Designing a minibinder for a Trichinella Pol polyprotein

How can one small protein satisfy an exposed strand edge, nonpolar side chains and charges of both signs at once? The strand edge offers backbone hydrogen bonds that demand good alignment, the nonpolar groups need a matching shape, and the charges need either partners or water. This is the problem posed by a site on the retrovirus-related Pol polyprotein from transposon TNT 1-94, from Trichinella.

The target sequence, which may be one domain of the protein: MQYAKIEGKIKAKSLEPGDLLFWSLPLIKLNESSSGDFLSAVVASGNNAQSSAFHVAMIKNASSIIHSTTEKGVTEDDLLNYNNLHLNLGKSIIITAMKLTGQSASIKLKALNWTIEKIGKKYNDIFNESAVNSKGEEAYYSCQLVRKAYEYATGEQIFNVHLLNFNNKDGTENSFWIEYFALKNMSIPADAYGSHPAKMAQSPNLSKVFNTIVQDSQSNHQLHEQLIESLSLTT

The starting binder, 80 residues long: SVLEKYKELYGADDEEDVLYNALAELKGVLTPEQRERAEEEGVPVVVRLRIDGNRLRMRTSVRFPDDDEPVPDVDAEVPI

The predicted pose of the binder on its target:
């Protein structure tokens, strides 16, 4: 029977409101045939062997997140209910909790309050840096919301922007994105700068607190307990 | 390998991630004093992984030096 023993001395880490949760696909799922849906295309656009993160949210408390989704735009969601959307589609997900290092609790709260003030804004379906969707409405995609919140709170850009990727690994244009933008009377914005959850997750300003797999209601509840415990260490 | 299967399931980068994940799951069974010590001093953690049929099984042990009452081992399992 296969066996491994891992041991070491480690220090526990805590989370604060304003710290981040990332959604990723398990590595096993990355090798499976894709249905060509939006989530799979976002994962492919990360083009990153180290991370399959496709979504990011800001922690409000152990039960509640602020994020921007295609269905609701900028919204407060119940974490367990949001995860159930993935589970109801038969998907397992990895949740990575990440602490923003080098920033005070008051800065994190300022960023969080900015995202709360943006509740009701739309999802940025064309990924432009001006934060305006295809209908001309103020809008944010998931990591754009987080990045702009911390730009507001700190007065500086602390998460990098980079050239967005809409290509397959071989450098050809991804057919999902071609069709996606064509439905909006656009070509792929090949020269656009922005951000992606997979690259944001690798930021030196973030420190991993835990990963957990969410594959059923028991593991979803386990995530909630981990967040309660990680947030209960008030400073 | 068992460790590679864990990494595929949890998105872990290295062995240290395994220890951090296990400690995060254990915080609820620690006393407030033990949690504070784990943050300030650190704590020895042992994780034993095995594949048993179609399940990955995990057992986590935590030992504080000078602790009169040992922390119970915590078991977890996931399908693979």
């Amino acid at each position: 029977m296969q066996y491994a023993k891992i041991e070491g001395k480690i220090k526990a880490k805590s989370l604060e409101p304003g710290d981040l949760l990332f959604w990723s696909l398990p590595l096993i799922k990355l090798n499976e045939s894709s249905s060509g849906d939006f989530l799979s295309a976002v994962v492919a656009s990360g083009n990153n062997a180290q991370s399959s993160a496709f979504h990011v949210a800001m922690i409000k408390n152990a039960s509640s997140i602020i994020h921007s989704t295609t269905e609701k735009g900028v919204t407060e969601d119940d974490l367990l209910n949001y995860n159930n959307l993935h589970l109801n589609l038969g998907k397992s997900i990895i949740i990575t909790a990440m602490k923003l290092t080098g920033q005070s609790a008051s800065i994190k709260l300022k960023a969080l309050n900015w995202t709360i003030e943006k509740i009701g804004k739309k999802y940025n379906d064309i990924f432009n840096e001006s934060a305006v969707n295809s209908k001309g409405e103020e809008a944010y995609y998931s990591c754009q919301l987080v990045r702009k919140a911390y730009e507001y709170a700190t007065g500086e850009q602390i998460f990098n922007v980079h050239l967005l990727n809409f290509n397959n690994k071989d450098g050809t244009e991804n057919s999902f994105w071609i069709e996606y933008f064509a439905l909006k009377n656009m070509s792929i914005p090949a020269d656009a700068y922005g951000s992606h959850p997979a690259k944001m997750a690798q930021s030196p300003n973030l420190s991993k607190v835990f990963n957990t797999i969410v594959q059923d209601s028991q593991s979803n509840h386990q995530l909630h307990e981990q967040l309660i415990e990680s947030l209960s260490l008030t400073t | 390998s068992v460790l590679e299967k864990y990494k595929e399931l949890y998105g872990a980068d290295d062995e240290e991630d395994v220890l951090y994940n296990a400690l995060a799951e254990l915080k609820g069974v620690l006393t407030p004093e033990q949690r504070e010590r784990a943050e300030e001093e650190g704590v020895p953690v042992v994780v034993r992984l095995r594949i048993d049929g179609n399940r990955l099984r995990m057992r986590t042990s935590v030992r504080f030096p000078d602790d009169d009452e040992p922390v119970p081992d915590v078991d977890a399992e996931v399908p693979i």

The binder's first strand pairs with the target's backbone from Gln2 to Ile10, while its helices reach target residues that include Lys208, Phe210 and Glu229. All structures and outcomes here are computed, with each verdict resting on a score for a predicted interface and none on an experiment. Each mutant makes one change to the best design so far and is compared with it.

1. What does arginine in place of Tyr20 do in the binder's second helix? The mutant is superior by the score and becomes the best design so far. Tyrosine lies against target Ile10 and Lys13, whereas arginine reaches target Lys208 and Val209 and hydrogen bonds to the Lys208 backbone, despite the like charge of Lys13 nearby. Binder Glu16 also meets target Ile10, while binder Gly11 and Arg48 lose contacts. The benefit could come from removing the ring as much as from adding arginine.

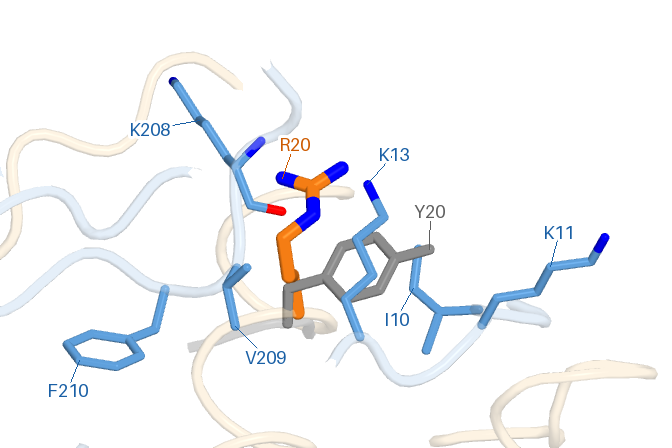
Arginine in place of Tyr20 near target Ile10, Lys13, Lys208 and Val209, with the old side chain gray, the new one orange and target residues blue. Only one of the repeated predictions is pictured each time, with dashes for its possible hydrogen bonds; the description keeps to bonds found in a majority of the models.

2. How does valine in place of Asp17 fare in the same helix? It is far inferior by the score. Aspartate forms a salt bridge with target Lys208, and with valine the complex has no reliably predicted arrangement. Losing the charge pair is a plausible cause, and valine's reluctance to sit in helices may add to it.

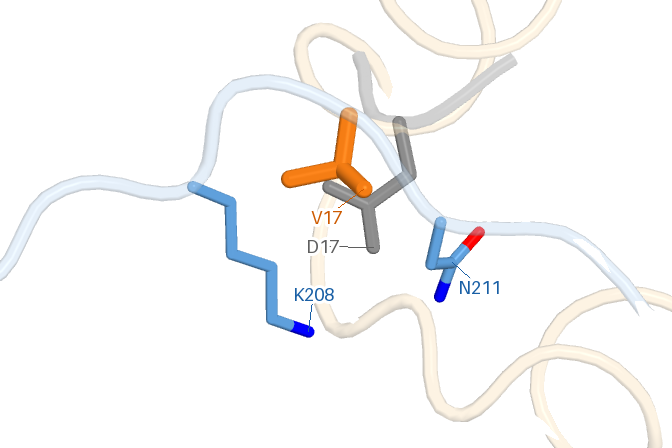
Valine in place of Asp17, with target Lys208 and Asn211.

3. What follows from isoleucine in place of Leu19, also in the second helix? By the score, the mutant is inferior. Both isomers touch target Ile6, Glu7, Gly8 and Ile10, but binder Val45 now loses Ile10. New hydrogen bonds to target Ser14 do not make up the difference. Branching nearer the backbone may disturb the neighbouring packing.

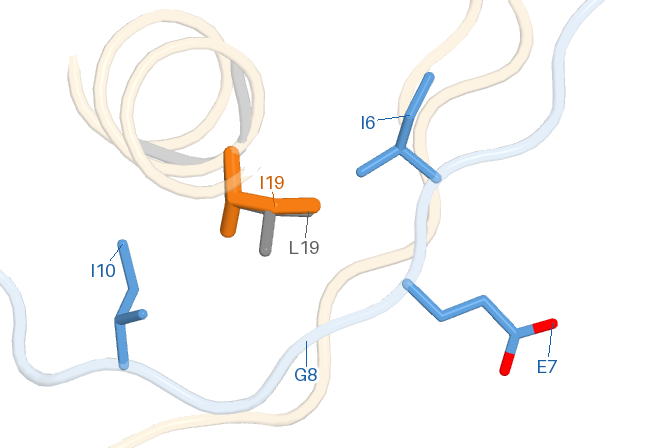
Isoleucine in place of Leu19, with target Ile6, Glu7, Gly8 and Ile10.

4. What about leucine in place of Arg20? The score is essentially unchanged, and arginine stays. Leucine gives up the contacts with target Lys208 and Val209 and rests on Ile10 and Lys13, as tyrosine does. Arginine's hydrogen bond therefore seems dispensable, and the contacts alone do not explain why leucine and tyrosine differ.

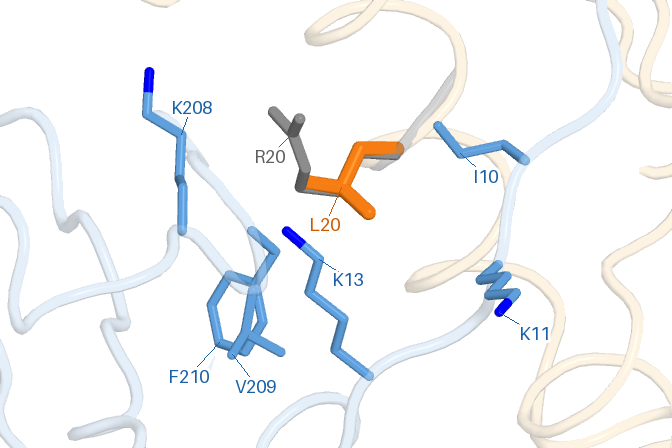
Leucine in place of Arg20, with target Ile10, Lys13, Lys208 and Val209.

5. How does the second helix take arginine in place of Ala24? The result is inferior by a wide margin. Arginine keeps alanine's contact with target Phe210 and adds Gln226. Although binder Gly11 gains a hydrogen bond to target Asn211, binder Asn21 loses its hold on that residue and binder Tyr10 leaves target Thr212. The long side chain probably shifts a closely fitted helix.

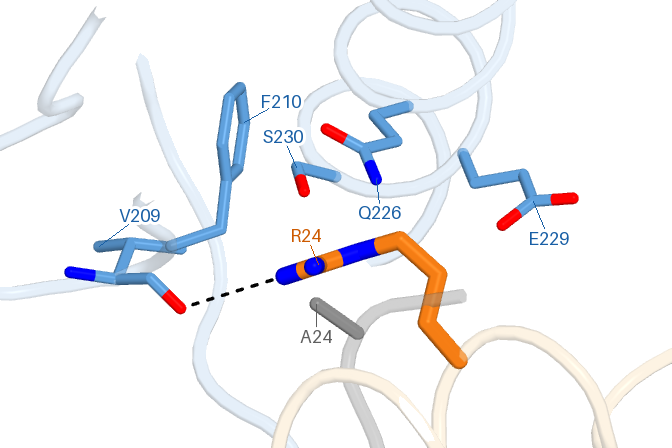
Arginine in place of Ala24, with target Phe210, Gln226 and Glu229.

6. Does asparagine in place of Arg20 make a difference? The two are about level by the score, so arginine is kept. Asparagine only grazes the target around Ile10, Lys13, Lys208 and Val209, and binder Glu16 loses target Ile10. Extensive contact from this position appears unnecessary.

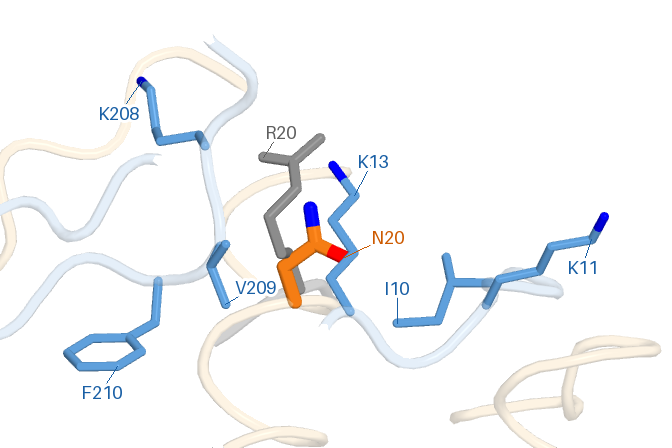
Asparagine in place of Arg20, with target Ile10, Lys13, Lys208 and Val209.

7. What happens with tyrosine in place of Val45, in the binder's first strand? This mutant is far inferior by the score. Valine pairs its backbone with target Gly8 and sets its side chain against Ile10. With tyrosine the binder cannot be placed with confidence, so its contacts are unknown. The ring may be too large for the paired strands to accommodate.

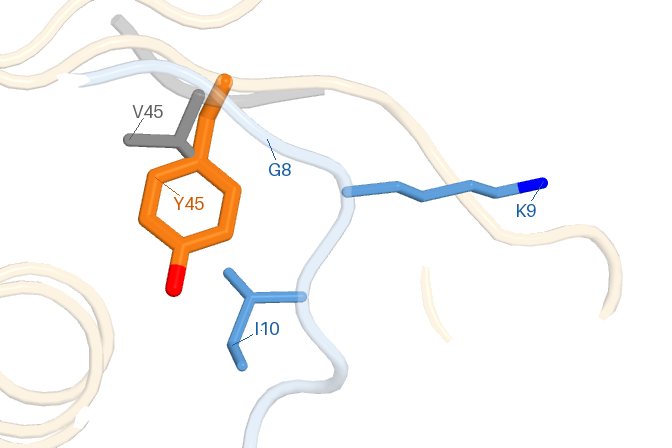
Tyrosine in place of Val45, laid onto the earlier design's pose, with target Gly8, Lys9 and Ile10.

8. What does aspartate in place of Glu40 do in the binder's third helix? It leaves the score about where it was and is not adopted. Either acid merely brushes target Lys11, so shortening the side chain while keeping its charge has little to disturb.

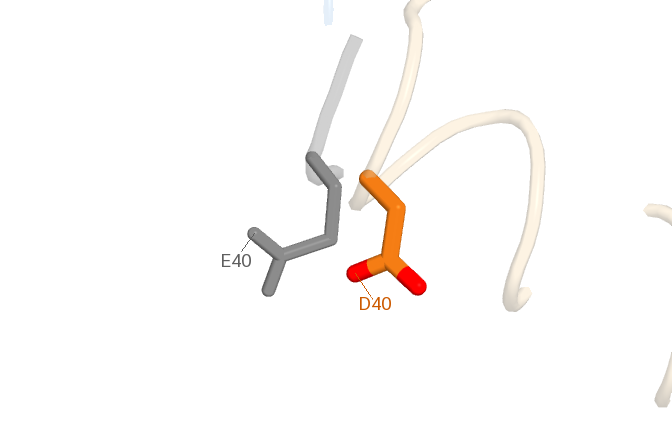
Aspartate in place of Glu40, with no target residue close enough to draw.

9. And leucine in place of Glu39, next door? The mutant is neither superior nor inferior, and glutamate remains. Glutamate lies against target Ala12 and Leu233, while leucine makes only glancing contact. Binder Lys27 loses its hydrogen bond to target Lys13 and binder Arg20 gains target Ile10, shifts that may be minor or may cancel.

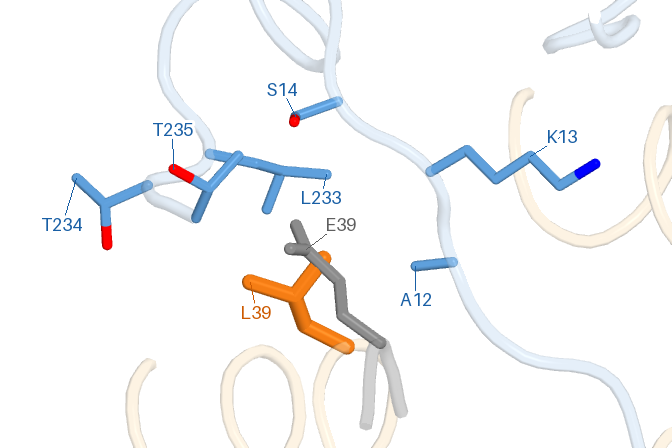
Leucine in place of Glu39, with target Ala12, Ser14 and Leu233.

10. How does aspartate in place of Glu15 turn out, early in the second helix? It is inferior by the score. Both side chains touch target Ile6, but binder Val45 loses target Ile10, as it does with isoleucine at position 19. Since the charge is the same, the cost may lie in aspartate's shorter reach or weaker preference for a helix.

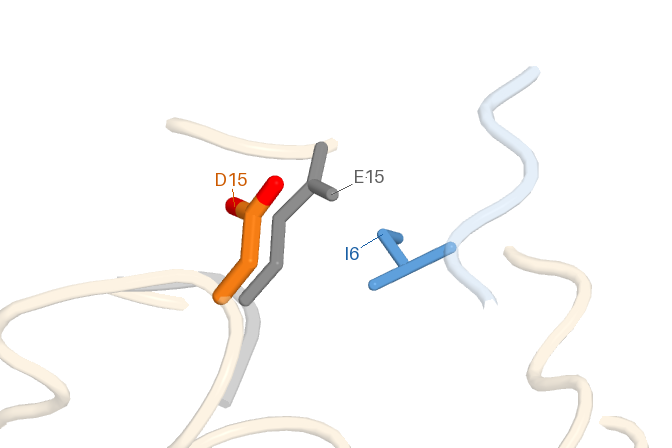
Aspartate in place of Glu15, with target Ile6.

11. What comes of reversing a charge, with lysine in place of Glu39? The score hardly moves, and the change is set aside. Lysine trades packing against target Ala12 and Leu233 for a hydrogen bond to the Leu233 backbone, while binder Arg20 and Lys27 rearrange their contacts. With acidic, basic and nonpolar residues all comparable, this position seems to contribute little.

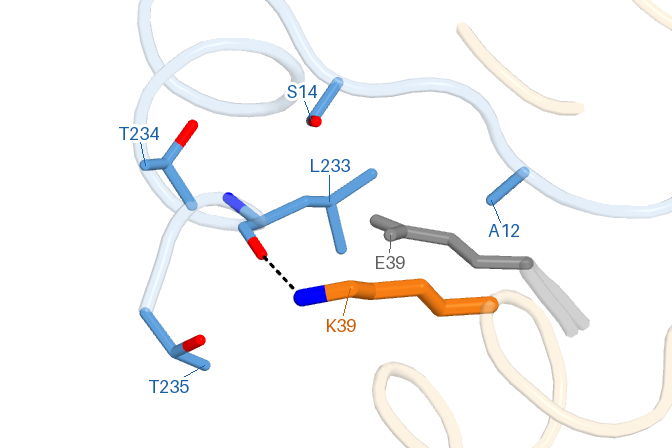
Lysine in place of Glu39, with target Ala12, Ser14 and Leu233.

12. How does the first strand respond to phenylalanine in place of Val43? The score marks this mutant as inferior. The backbone hydrogen bond to target Ile10 survives, but binder Ala38 and Glu39 lose target Ala12, and binder Lys27 loses target Lys13. Binder Arg20 and Ala24 gain contacts, which suggests that the ring displaces the nearby helices into a less suitable fit.

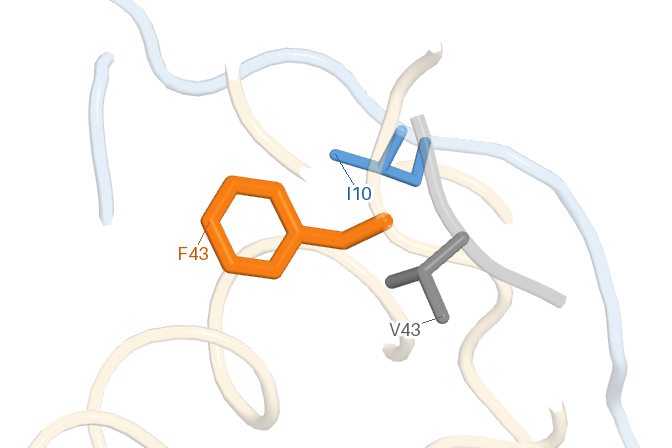
Phenylalanine in place of Val43, with the old binder laid onto the new pose and target Ile10 drawn.

13. Does lysine in place of Arg35 matter in the third helix? The two are comparable by the score, and arginine stays. Lysine keeps the salt bridge with target Glu229 but drops the hydrogen bond to Ser232 and the contact with Leu233. Binder Glu39 gains a hydrogen bond to target Ser14. The charge pair may be the useful part here.

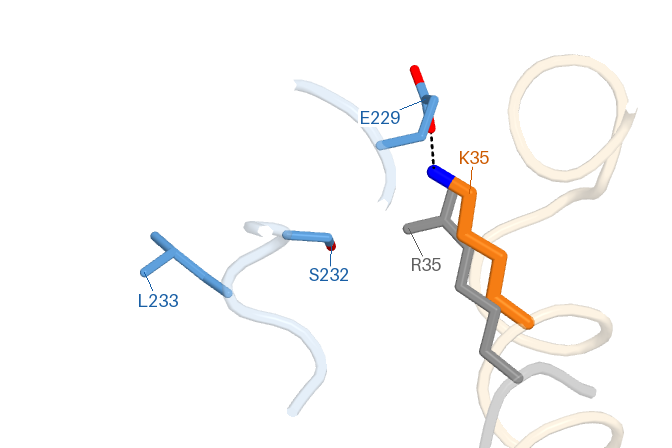
Lysine in place of Arg35, with target Glu229, Ser232 and Leu233.

14. What is the effect of arginine in place of Ala38, in the same helix? The mutant proves inferior by the score. Arginine touches target Ala12 and forms a salt bridge with Glu229, but alanine's backbone hydrogen bond to Ala12 is gone. Binder Arg35 loses its own bridge to target Glu229, and binder Lys27 its bond to target Lys13. The new arginine apparently competes for a partner that is already taken.

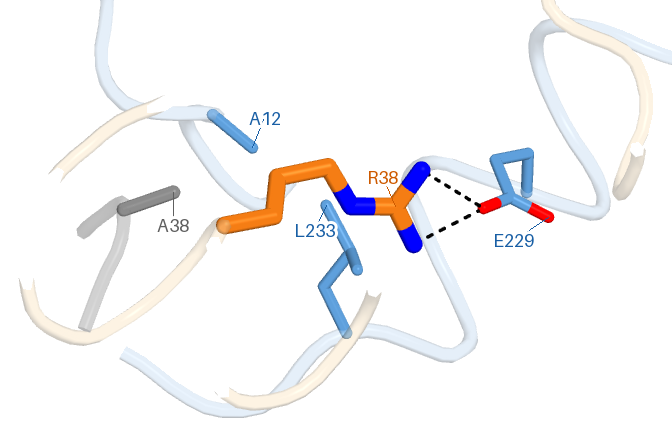
Arginine in place of Ala38, with target Ala12, Glu229 and Leu233.

15. Where does leucine in place of Lys27, in the second helix, lead? It is superior by the score and joins Arg20 in the best design so far. Lysine hydrogen bonds to the backbone of target Lys13, whereas leucine settles against the target helix at Glu229 and Leu233. Binder Glu39 also gains a hydrogen bond to target Ser14. Covering nonpolar surface, perhaps including glutamate's carbon stem, may be worth more than the lost bond.

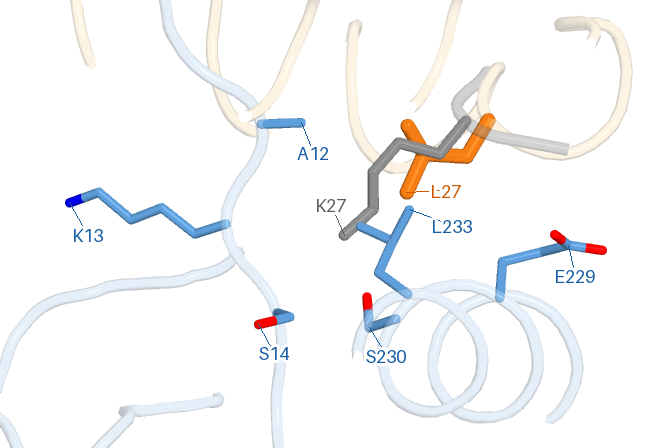
Leucine in place of Lys27, with target Lys13, Glu229 and Leu233.

16. What does glutamate in place of Arg20 bring? By the score it is inferior, so arginine remains. Glutamate turns the like-charge encounter with target Lys13 into a salt bridge, but contact with target Val209 goes, as does the bond from binder Glu39 to target Ser14. The contacts do not fully explain this result. An acid may be unwelcome so close to the binder's own Glu16 and Asp17.

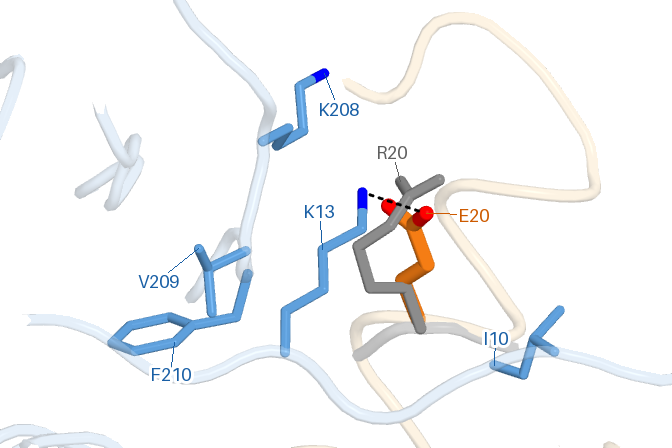
Glutamate in place of Arg20, with target Ile10, Lys13 and Val209.

17. How does arginine in place of Pro79 fare in the binder's third strand? This mutant is superior by the score and is kept. Proline simply rests on target Gln215. Arginine retains that contact, adds hydrogen bonding with Gln215 and forms a salt bridge with target Asp216. Binder Val78 also meets target Ile213, and the backbone of binder Glu25 bonds to target Gln222. Both the positive charge and the backbone NH, which proline lacks, may help.

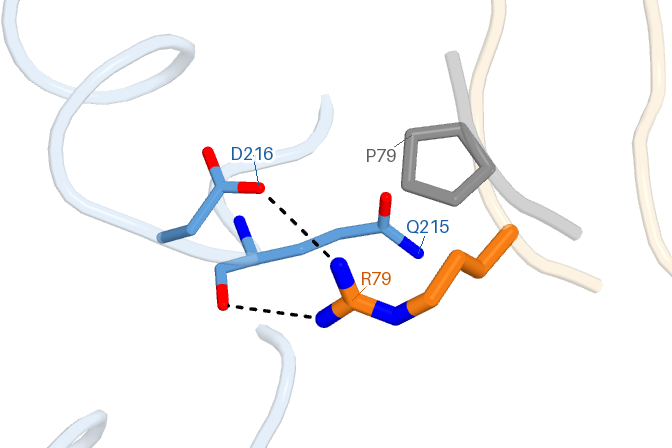
Arginine in place of Pro79, with target Gln215 and Asp216.

The best design overall carries arginine in place of Tyr20, leucine in place of Lys27 and arginine in place of Pro79. It is far superior to the start by the score, and its interface is predicted with confidence.

Its sequence: SVLEKYKELYGADDEEDVLRNALAELLGVLTPEQRERAEEEGVPVVVRLRIDGNRLRMRTSVRFPDDDEPVPDVDAEVRI

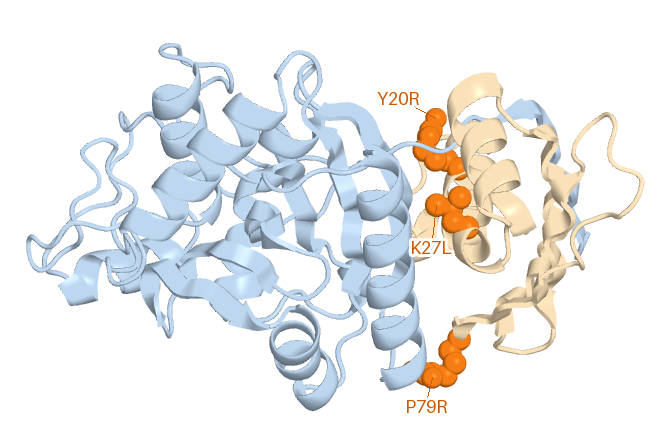
The whole final complex, with the target pale blue, the binder pale orange and the side chains that differ from the start as orange spheres.

What, then, does this target want from a binder? The predictions favor a strand that pairs with the target's edge through binder Val43, Val45, Val47, Leu49 and Ile51, with compact side chains at 43 and 45. In the binder's second helix they favor Glu15 and Leu19 against target Ile6, an acid at 17 facing target Lys208, a small residue at 24 against target Phe210, and leucine at 27 against the target helix bearing Glu229. Further along the binder, they favor keeping a positive charge at 35 for that glutamate and alanine at 38 beside target Ala12, with arginine at 79 for target Gln215 and Asp216.

Binder position 20 accepts arginine, leucine or asparagine more readily than tyrosine or glutamate, and positions 39 and 40 tolerate the changes tried. The predictions argue against aromatic rings at 43 and 45, arginine at 24 or 38, valine at 17, and even close chemical relatives at 15 and 19. A new salt bridge is favored where it extends the interface, but not where it displaces existing contacts.